The starting design was a 65-residue minibinder that laid two strands and a helix against TusB, a sulfurtransferase complex subunit from Gammaproteobacteria.

Target sequence: MTDANLYLIQASFDSTTTSLAQLNAMYAPQDSVVLMGDAVLHQHHPLCAQLDKIYVLENDAEILNGHLAKNVHPIDYAAFATLCLAHQRCISLK

Starting sequence: SKRVYRPKSSLPKITLIVAEEGDYATVTMEYRGEISTFRMPRSDVEEFREGLDIPPNYEVLEVVN

Folding the sequences together gives this model.
């Protein structure tokens, strides 16, 4: 377990850019990021592309039709649960 | 026979509320004072719950159809 935050980007497609700006203001090197739902369509946004690694749930990745950015890593729900427990807190940006 | 009945006290308590709507479920998780809500396929809820089951005794409080 790390003393780091897990950020869940759960905004609508239209509001995800605002949530990414919030993330950028809060993000620290040990933190992790998950894009969820329609937010996954922003995987190429500059604020996402600058991160070493972004997680996406396999179910959400289906709308990407196999077109994953190099830093985007699909995970199943067991791995997502492990990720939640590895962090001090889970923070939703909607 | 004798069993160990207690989860480790150092593990944080997790509360889940699962609301099923057709093929999907809305899962609300309270963890370390933070509340998060996820939508996932109903078939994946058990996998998620099992991935959180580090102590065997945390609870799923409610399934709403």
């Amino acid at each position: 377990m790390t003393d780091a935050n897990l950020y869940l980007i759960q905004a609508s497609f239209d509001s995800t850019t605002t949530s990414l700006a919030q993330l950028n203001a809060m993000y620290a090197p040990q933190d992790s990021v998950v894009l969820m739902g329609d937010a996954v369509l922003h995987q190429h946004h500059p604020l996402c592309a600058q991160l070493d690694k972004i997680y996406v749930l396999e179910n959400d990745a289906e709308i990407l039709n196999g077109h994953l950015a190099k830093n985007v890593h699909p995970i199943d729900y067991a791995a997502f649960a492990t990720l939640c427990l590895a962090h001090q807190r889970c923070i939703s940006l909607k | 026979s004798k069993r160990v009945y207690r989860p480790k006290s150092s593990l944080p308590k997790i509360t889940l509320i699962v609301a099923e709507e057709g093929d999907y479920a809305t899962v609300t998780m309270e963890y370390r004072g933070e509340i998060s809500t996820f939508r996932m396929p109903r078939s994946d809820v058990e996998e998620f719950r099992e991935g959180l089951d580090i102590p065997p005794n945390y609870e799923v409080l409610e399934v709403v159809n």

Every structure and outcome here reflects a computational prediction of the interface, and none was measured in a laboratory.

The binder's fourth strand made a backbone hydrogen bond from T37 to target Q10 and set F38 against target M36 and F80. From its helix, F48 and L52 covered target F80, A81 and L85, while M29 and Y31 on the third strand met target C84 and L85. Binder M40, P41, D44 and E47 gathered around target Y77. Each variant was made from the best design so far, called the template.

## Variant 1

The binder edits were Y31→E and F38→R. Y31 had rested on target L85 and hydrogen-bonded to its backbone, while F38 had covered target M36 and F80. After these edits, the binder was predicted to bind far more loosely. No reliable pose emerged. A charge on that nonpolar patch was plausibly costly, although the two effects could not be separated.

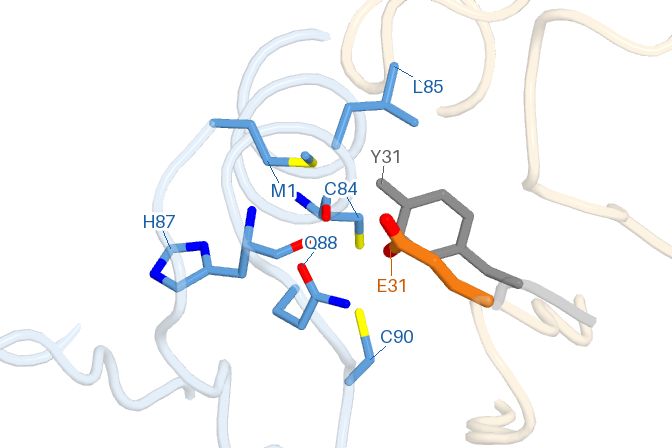
Y31→E overlaid on the template's pose, with the old side chain gray, the new one orange, and target residues including C84, L85 and H87 blue. The close-ups each come from a single predicted structure, whose polar contacts are dashed; the description keeps to bonds found in a majority of the models.

## Variant 2

S36→Y and F38→M altered the fourth strand, where S36 had grazed target L8, C90 and S92, and F38 had met target M36 and F80. Predicted affinity fell sharply, and the binder's placement became uncertain. Tyrosine may have crowded its site, or flexible methionine may have replaced the ring poorly.

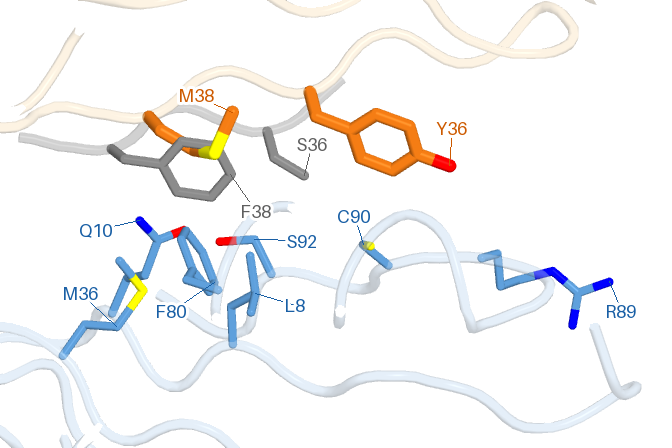
F38→M and S36→Y beside target L8, M36, F80 and C90.

## Variant 3

F38→V and F48→V replaced the rings lying on target M36, F80 and A81. The result was a far looser binder than the template in the prediction, with no dependable pose. Valine is hydrophobic but short, and probably could not span the gap at one or both sites.

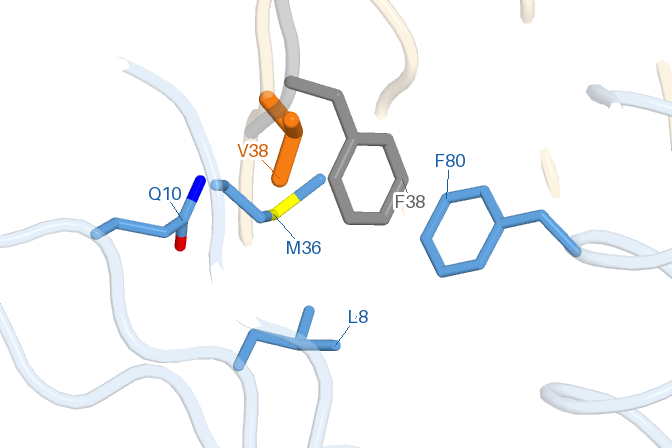
F38→V overlaid on the template's pose, near target L8, M36 and F80.

## Variant 4

F48→Q changed only the helix residue that lay against target F80 and A81. With this edit, the binder was expected to bind far more weakly. It could not be placed with confidence, suggesting that this nonpolar surface needed a hydrophobic partner for which an amide was no substitute.

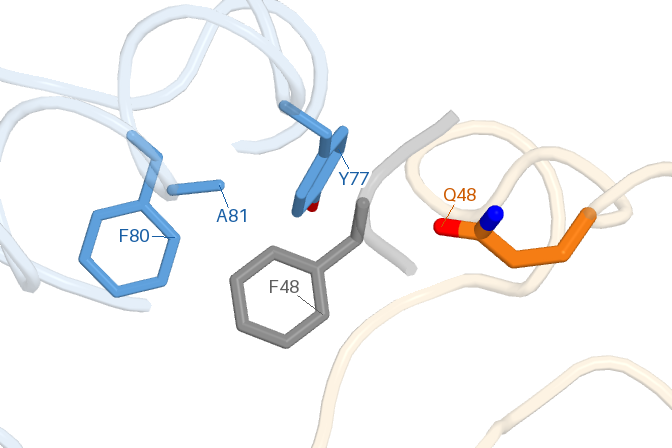
F48→Q overlaid on the template's pose, near target Y77, F80 and A81.

## Variant 5

R39→L replaced a fourth-strand arginine that only brushed target Y77. Predicted affinity stayed about the same, and the template was retained. Leucine made the same glancing contact, so the charge here seemed to matter little.

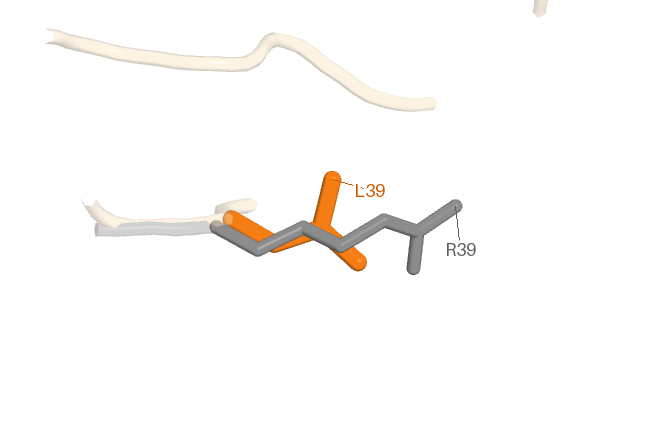
R39→L, with no target residue near enough to be drawn.

## Variant 6

E34→R was paired with F38→S. On the fourth strand, E34 had lightly touched target R89 and C90, and F38 had covered target M36 and F80. The resulting binder was modelled as far looser than the template and had no convincing pose. Repulsion from target R89, loss of the ring, or both could have been responsible.

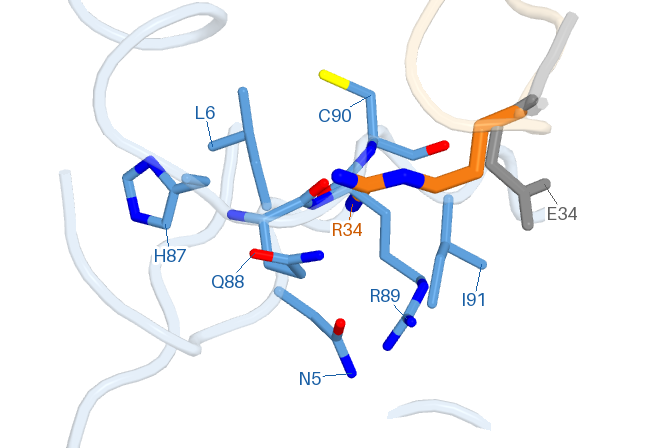
E34→R overlaid on the template's pose, near target Q88, R89 and C90.

## Variant 7

R39→L came with E47→K. R39 had skimmed target Y77, while E47 had leaned on target Y77 and A78, hydrogen-bonding to the latter's backbone near the like-charged D76. After both edits, the binder was predicted to bind much as before. L39 and K47 made only faint contacts. Relief of repulsion may have offset the lost bond and packing.

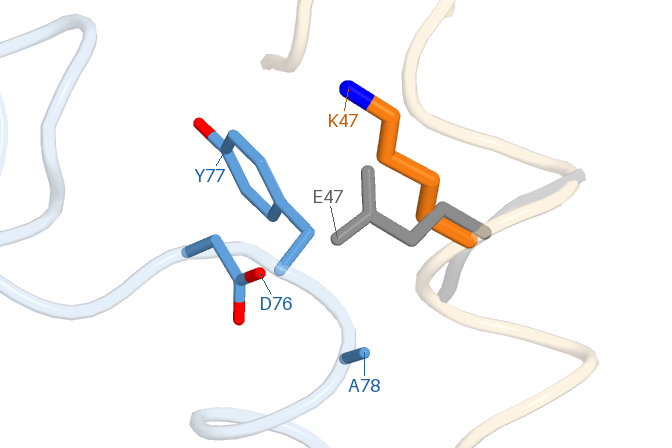
E47→K beside target D76, Y77 and A78.

## Variant 8

E47→D and F48→V shortened adjacent helix residues, the first in contact with target Y77 and A78, the second with target F80 and A81. Predicted affinity dropped steeply, leaving no trustworthy pose. Given F48→Q, loss of the ring was the likelier cause, though aspartate may have contributed.

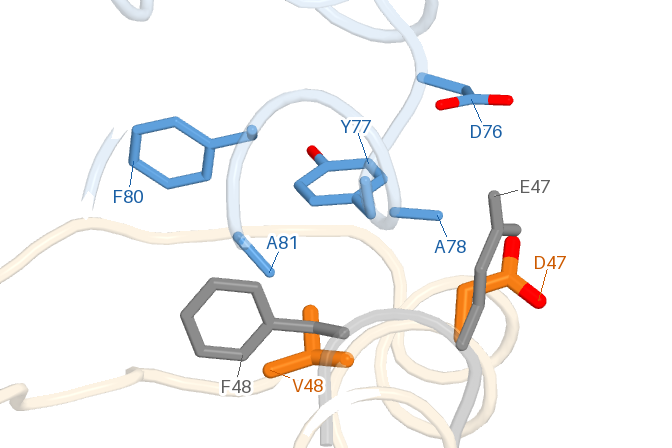
E47→D and F48→V overlaid on the template's pose, near target Y77, A78, F80 and A81.

## Variant 9

E34→N and P55→D changed a residue at the fringe of target R89 and C90 and a loop proline with no lasting contact. The computed result was a binder about as tight as the template. N34 settled against target R89 and D55 against target L85, but binder E47 lost its bond to target A78. These changes may have cancelled.

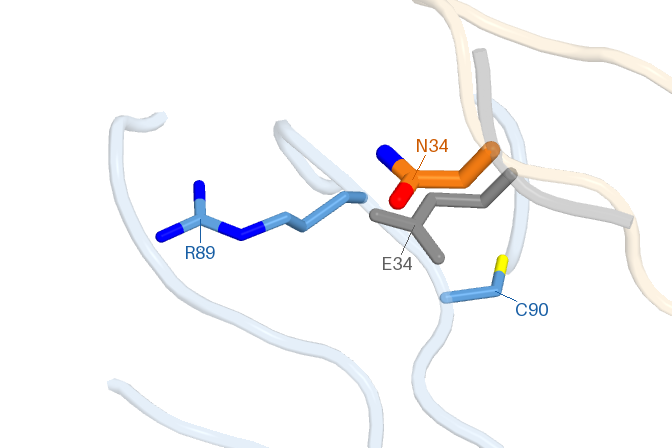
E34→N beside target R89 and C90.

## Variant 10

Y31→T removed the tyrosine that lay on target L85 and bonded to its backbone. After the edit, the binder was expected to bind about as before. Threonine made no persistent contact, which suggested that tyrosine's interactions had brought little net benefit.

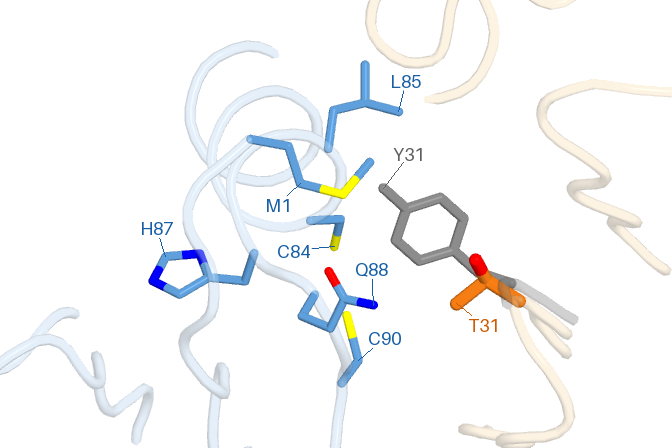
Y31→T with target C84, L85 and H87.

## Variant 11

F38→Q and G51→H replaced the ring on target M36 and F80 and a helix glycine just within reach of target A81 and L85. Predicted affinity went far down, and no pose was well supported. Glutamine was perhaps too polar for the patch, or histidine too large for glycine's space.

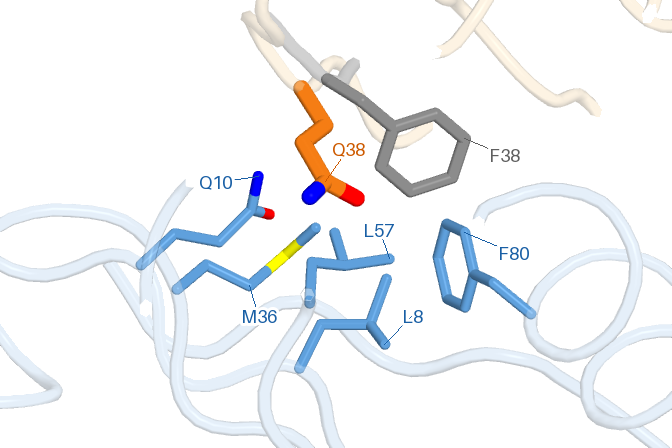
F38→Q overlaid on the template's pose, near target L8, M36 and F80.

## Variant 12

Y24→T accompanied P41→A. Y24, on the third strand, had grazed target N59, and P41 had rested on target N59 and Y77. This binder was modelled as roughly equal to the template. Neither new residue held a contact, and binder E47 lost its bond to target A78. New hydrogen bonds, from binder D44 to target N59 and from the binder's G51 backbone to target T82, may have compensated.

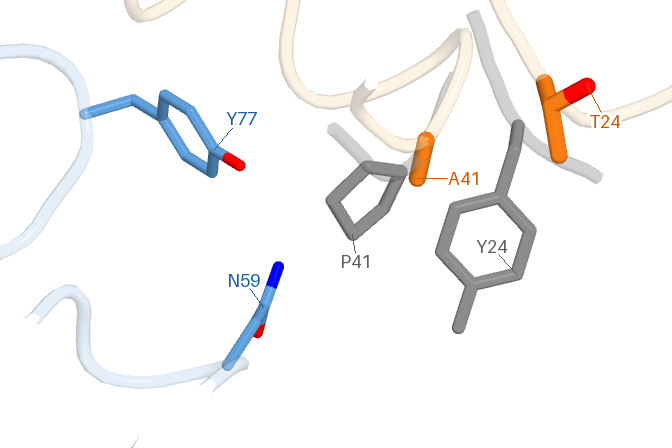
P41→A and Y24→T with target N59 and Y77.

## Variant 13

F38→L and P41→S altered the residues facing target M36 and F80, and target N59 and Y77, respectively. After these edits, predicted binding was about unchanged. Leucine kept the ring's partners, while serine lost contact. The pose shifted, bringing binder I14 and Y31 onto target R89 and binder M40 onto target F80, while Y31 left target L85 and E47 lost its bond to target A78. A sizeable branched hydrophobe could apparently stand in for F38, at least in this pairing.

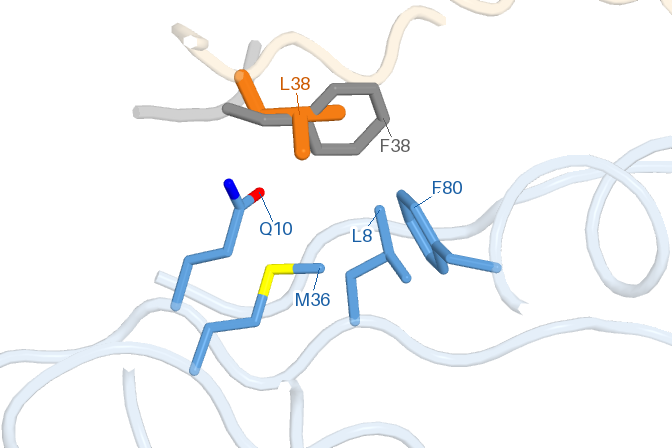
F38→L among target L8, Q10, M36 and F80.

## Variant 14

Y31→R was made on a template that was still the starting design, with tyrosine touching and hydrogen-bonding to target L85. Predicted affinity went up, and this variant became the template. R31 bonded to the backbone of target C84 and H87, and binder R32 gained a bond to the backbone of target Q88. Arginine's long reach and positive tip probably suited the exposed carbonyls where the target helix ended.

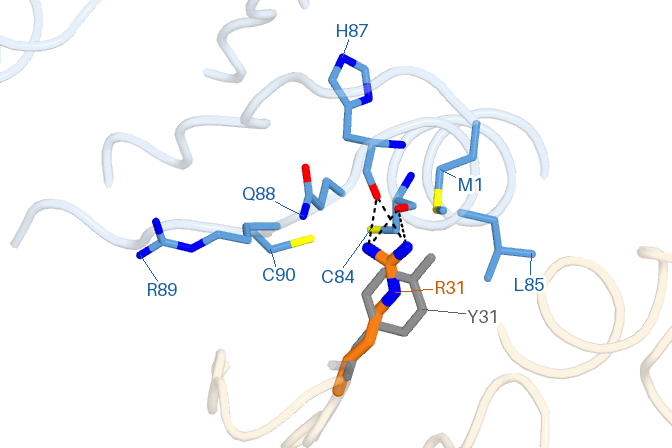
Y31→R beside target C84, L85, H87 and Q88.

## Variant 15

E34→Q was combined with F38→A. In the new template, E34 formed a salt bridge with target R89, and F38 contacted target L8, M36 and F80. The resulting binder was predicted to be far looser, with no credible pose. Alanine probably left the hydrophobic patch uncovered, though losing the salt bridge may also have mattered.

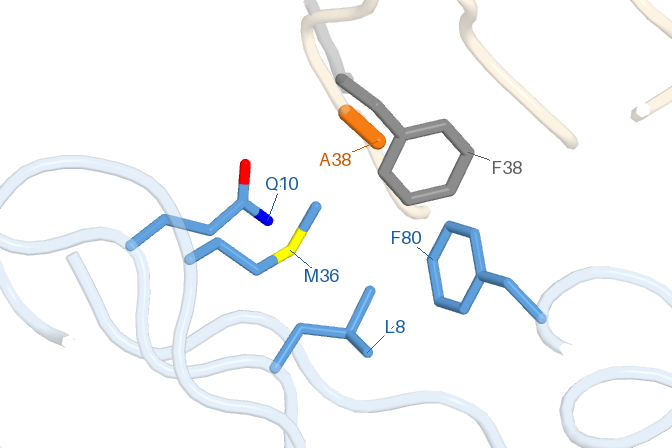
F38→A among target L8, Q10, M36 and F80.

## Variant 16

E34→N and S36→A replaced the salt-bridge partner of target R89 and the serine skirting target L8, C90 and S92. After these edits, the binder was predicted to bind more tightly, and both were carried forward. N34 lay along target R89 and hydrogen-bonded to the backbone of target C90, against which A36 now nestled. Binder R31 added packing and a backbone bond at target L85, while binder R32 lost its bond to target Q88. A closer fit seemed to outweigh the charge pair, but neither edit could be credited alone.

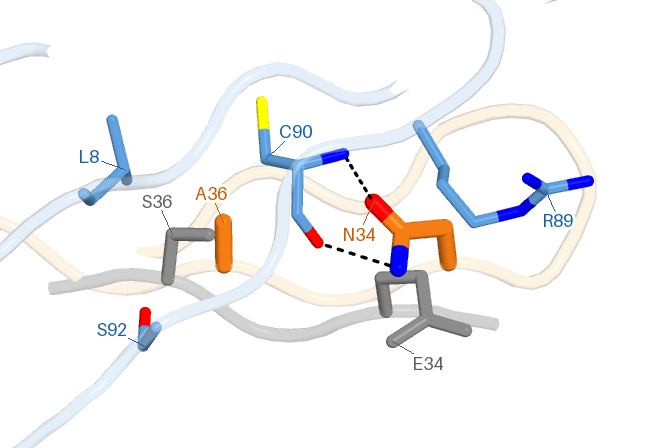
E34→N and S36→A beside target L8, R89, C90 and S92.

## Variant 17

P7→A changed a first-strand residue with no regular target contact, and D44→Q a helix residue resting on target Y77. Predicted affinity rose greatly, and the template took both edits. A7 remained off the interface and Q44 stayed on target Y77. Elsewhere, binder R32 gained packing against target Q88, and binder F48 against target C84. These contacts hardly explained so large a gain. Removing proline may have steadied the strand, or a neutral amide may have been easier to bury than a carboxylate.

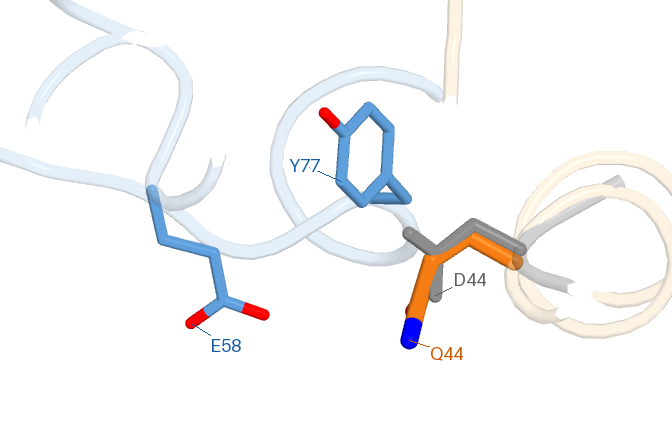
D44→Q beside target E58 and Y77.

## Variant 18

Y24→H came with R31→T. Y24 had brushed target N59, while R31 had bonded to the backbone of target C84, L85 and H87. The result was computed to be a looser binder than the template. Neither replacement kept a steady contact. Binder R32 traded its hold on target Q88 for a bond to the target's H87 backbone, and binder A36 left target C90. Threonine had matched tyrosine earlier, so the cost here probably reflected the loss of arginine's bonds.

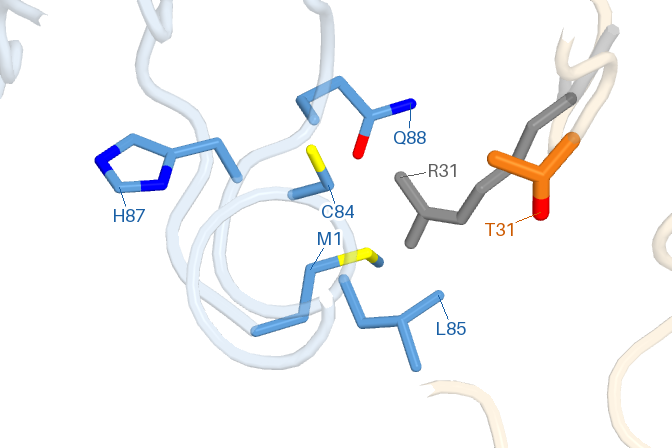
R31→T with target C84, L85, H87 and Q88.

## Variant 19

Q44→H exchanged the glutamine lying against target Y77. After this edit, the binder was expected to bind about as before, and the template stood. Histidine kept that contact, although binder A36 lost its packing with target C90. Either largely neutral, polar side chain seemed acceptable beside the tyrosine.

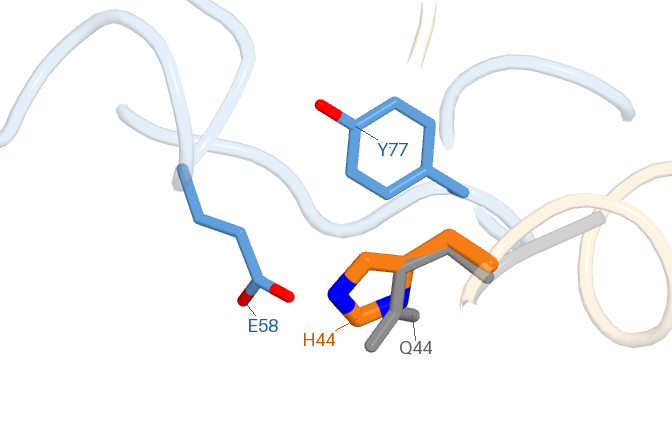
Q44→H beside target E58 and Y77.

## The final design and what TusB favored

The best design was variant 17, which carried P7→A, Y31→R, E34→N, S36→A and D44→Q. It had a confidently modelled interface and was predicted to bind far more tightly than the start.

Final sequence: SKRVYRAKSSLPKITLIVAEEGDYATVTMERRGNIATFRMPRSQVEEFREGLDIPPNYEVLEVVN

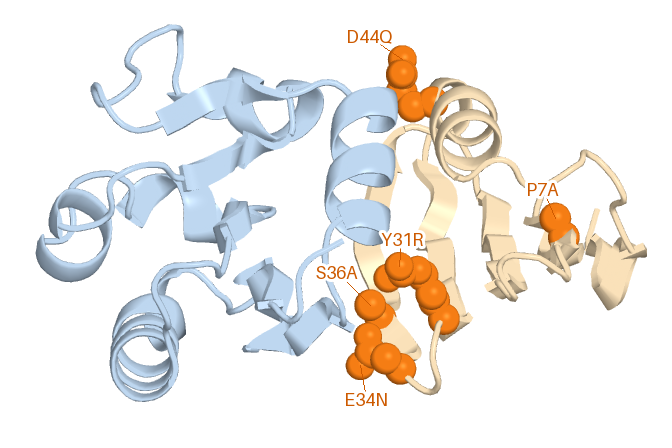
The final complex, with the target pale blue, the binder pale orange, and side chains that differ from the start as orange spheres.

Above all, the predictions favored large hydrophobic side chains at binder positions 38 and 48, covering target L8, M36, F80, A81 and C84. Phenylalanine served at both, and leucine was tolerated at 38 in a shifted pose. Every variant with a small, polar or charged residue at either site fared far worse, as did the one pairing M38 with Y36, although only F48→Q was tested alone.

Around that core, they favored hydrogen bonds to the target's backbone, from arginine at binder position 31 to the end of the target helix and from asparagine at 34 to target C90, with a small alanine at 36 alongside. Glutamine or histidine at binder position 44 suited target Y77, both judged with alanine at 7. Binder positions 39, 41 and 47 tolerated the changes tried. The changes to avoid were shrinking the two hydrophobic anchors substantially, making them polar, and probably giving up the reach of binder R31.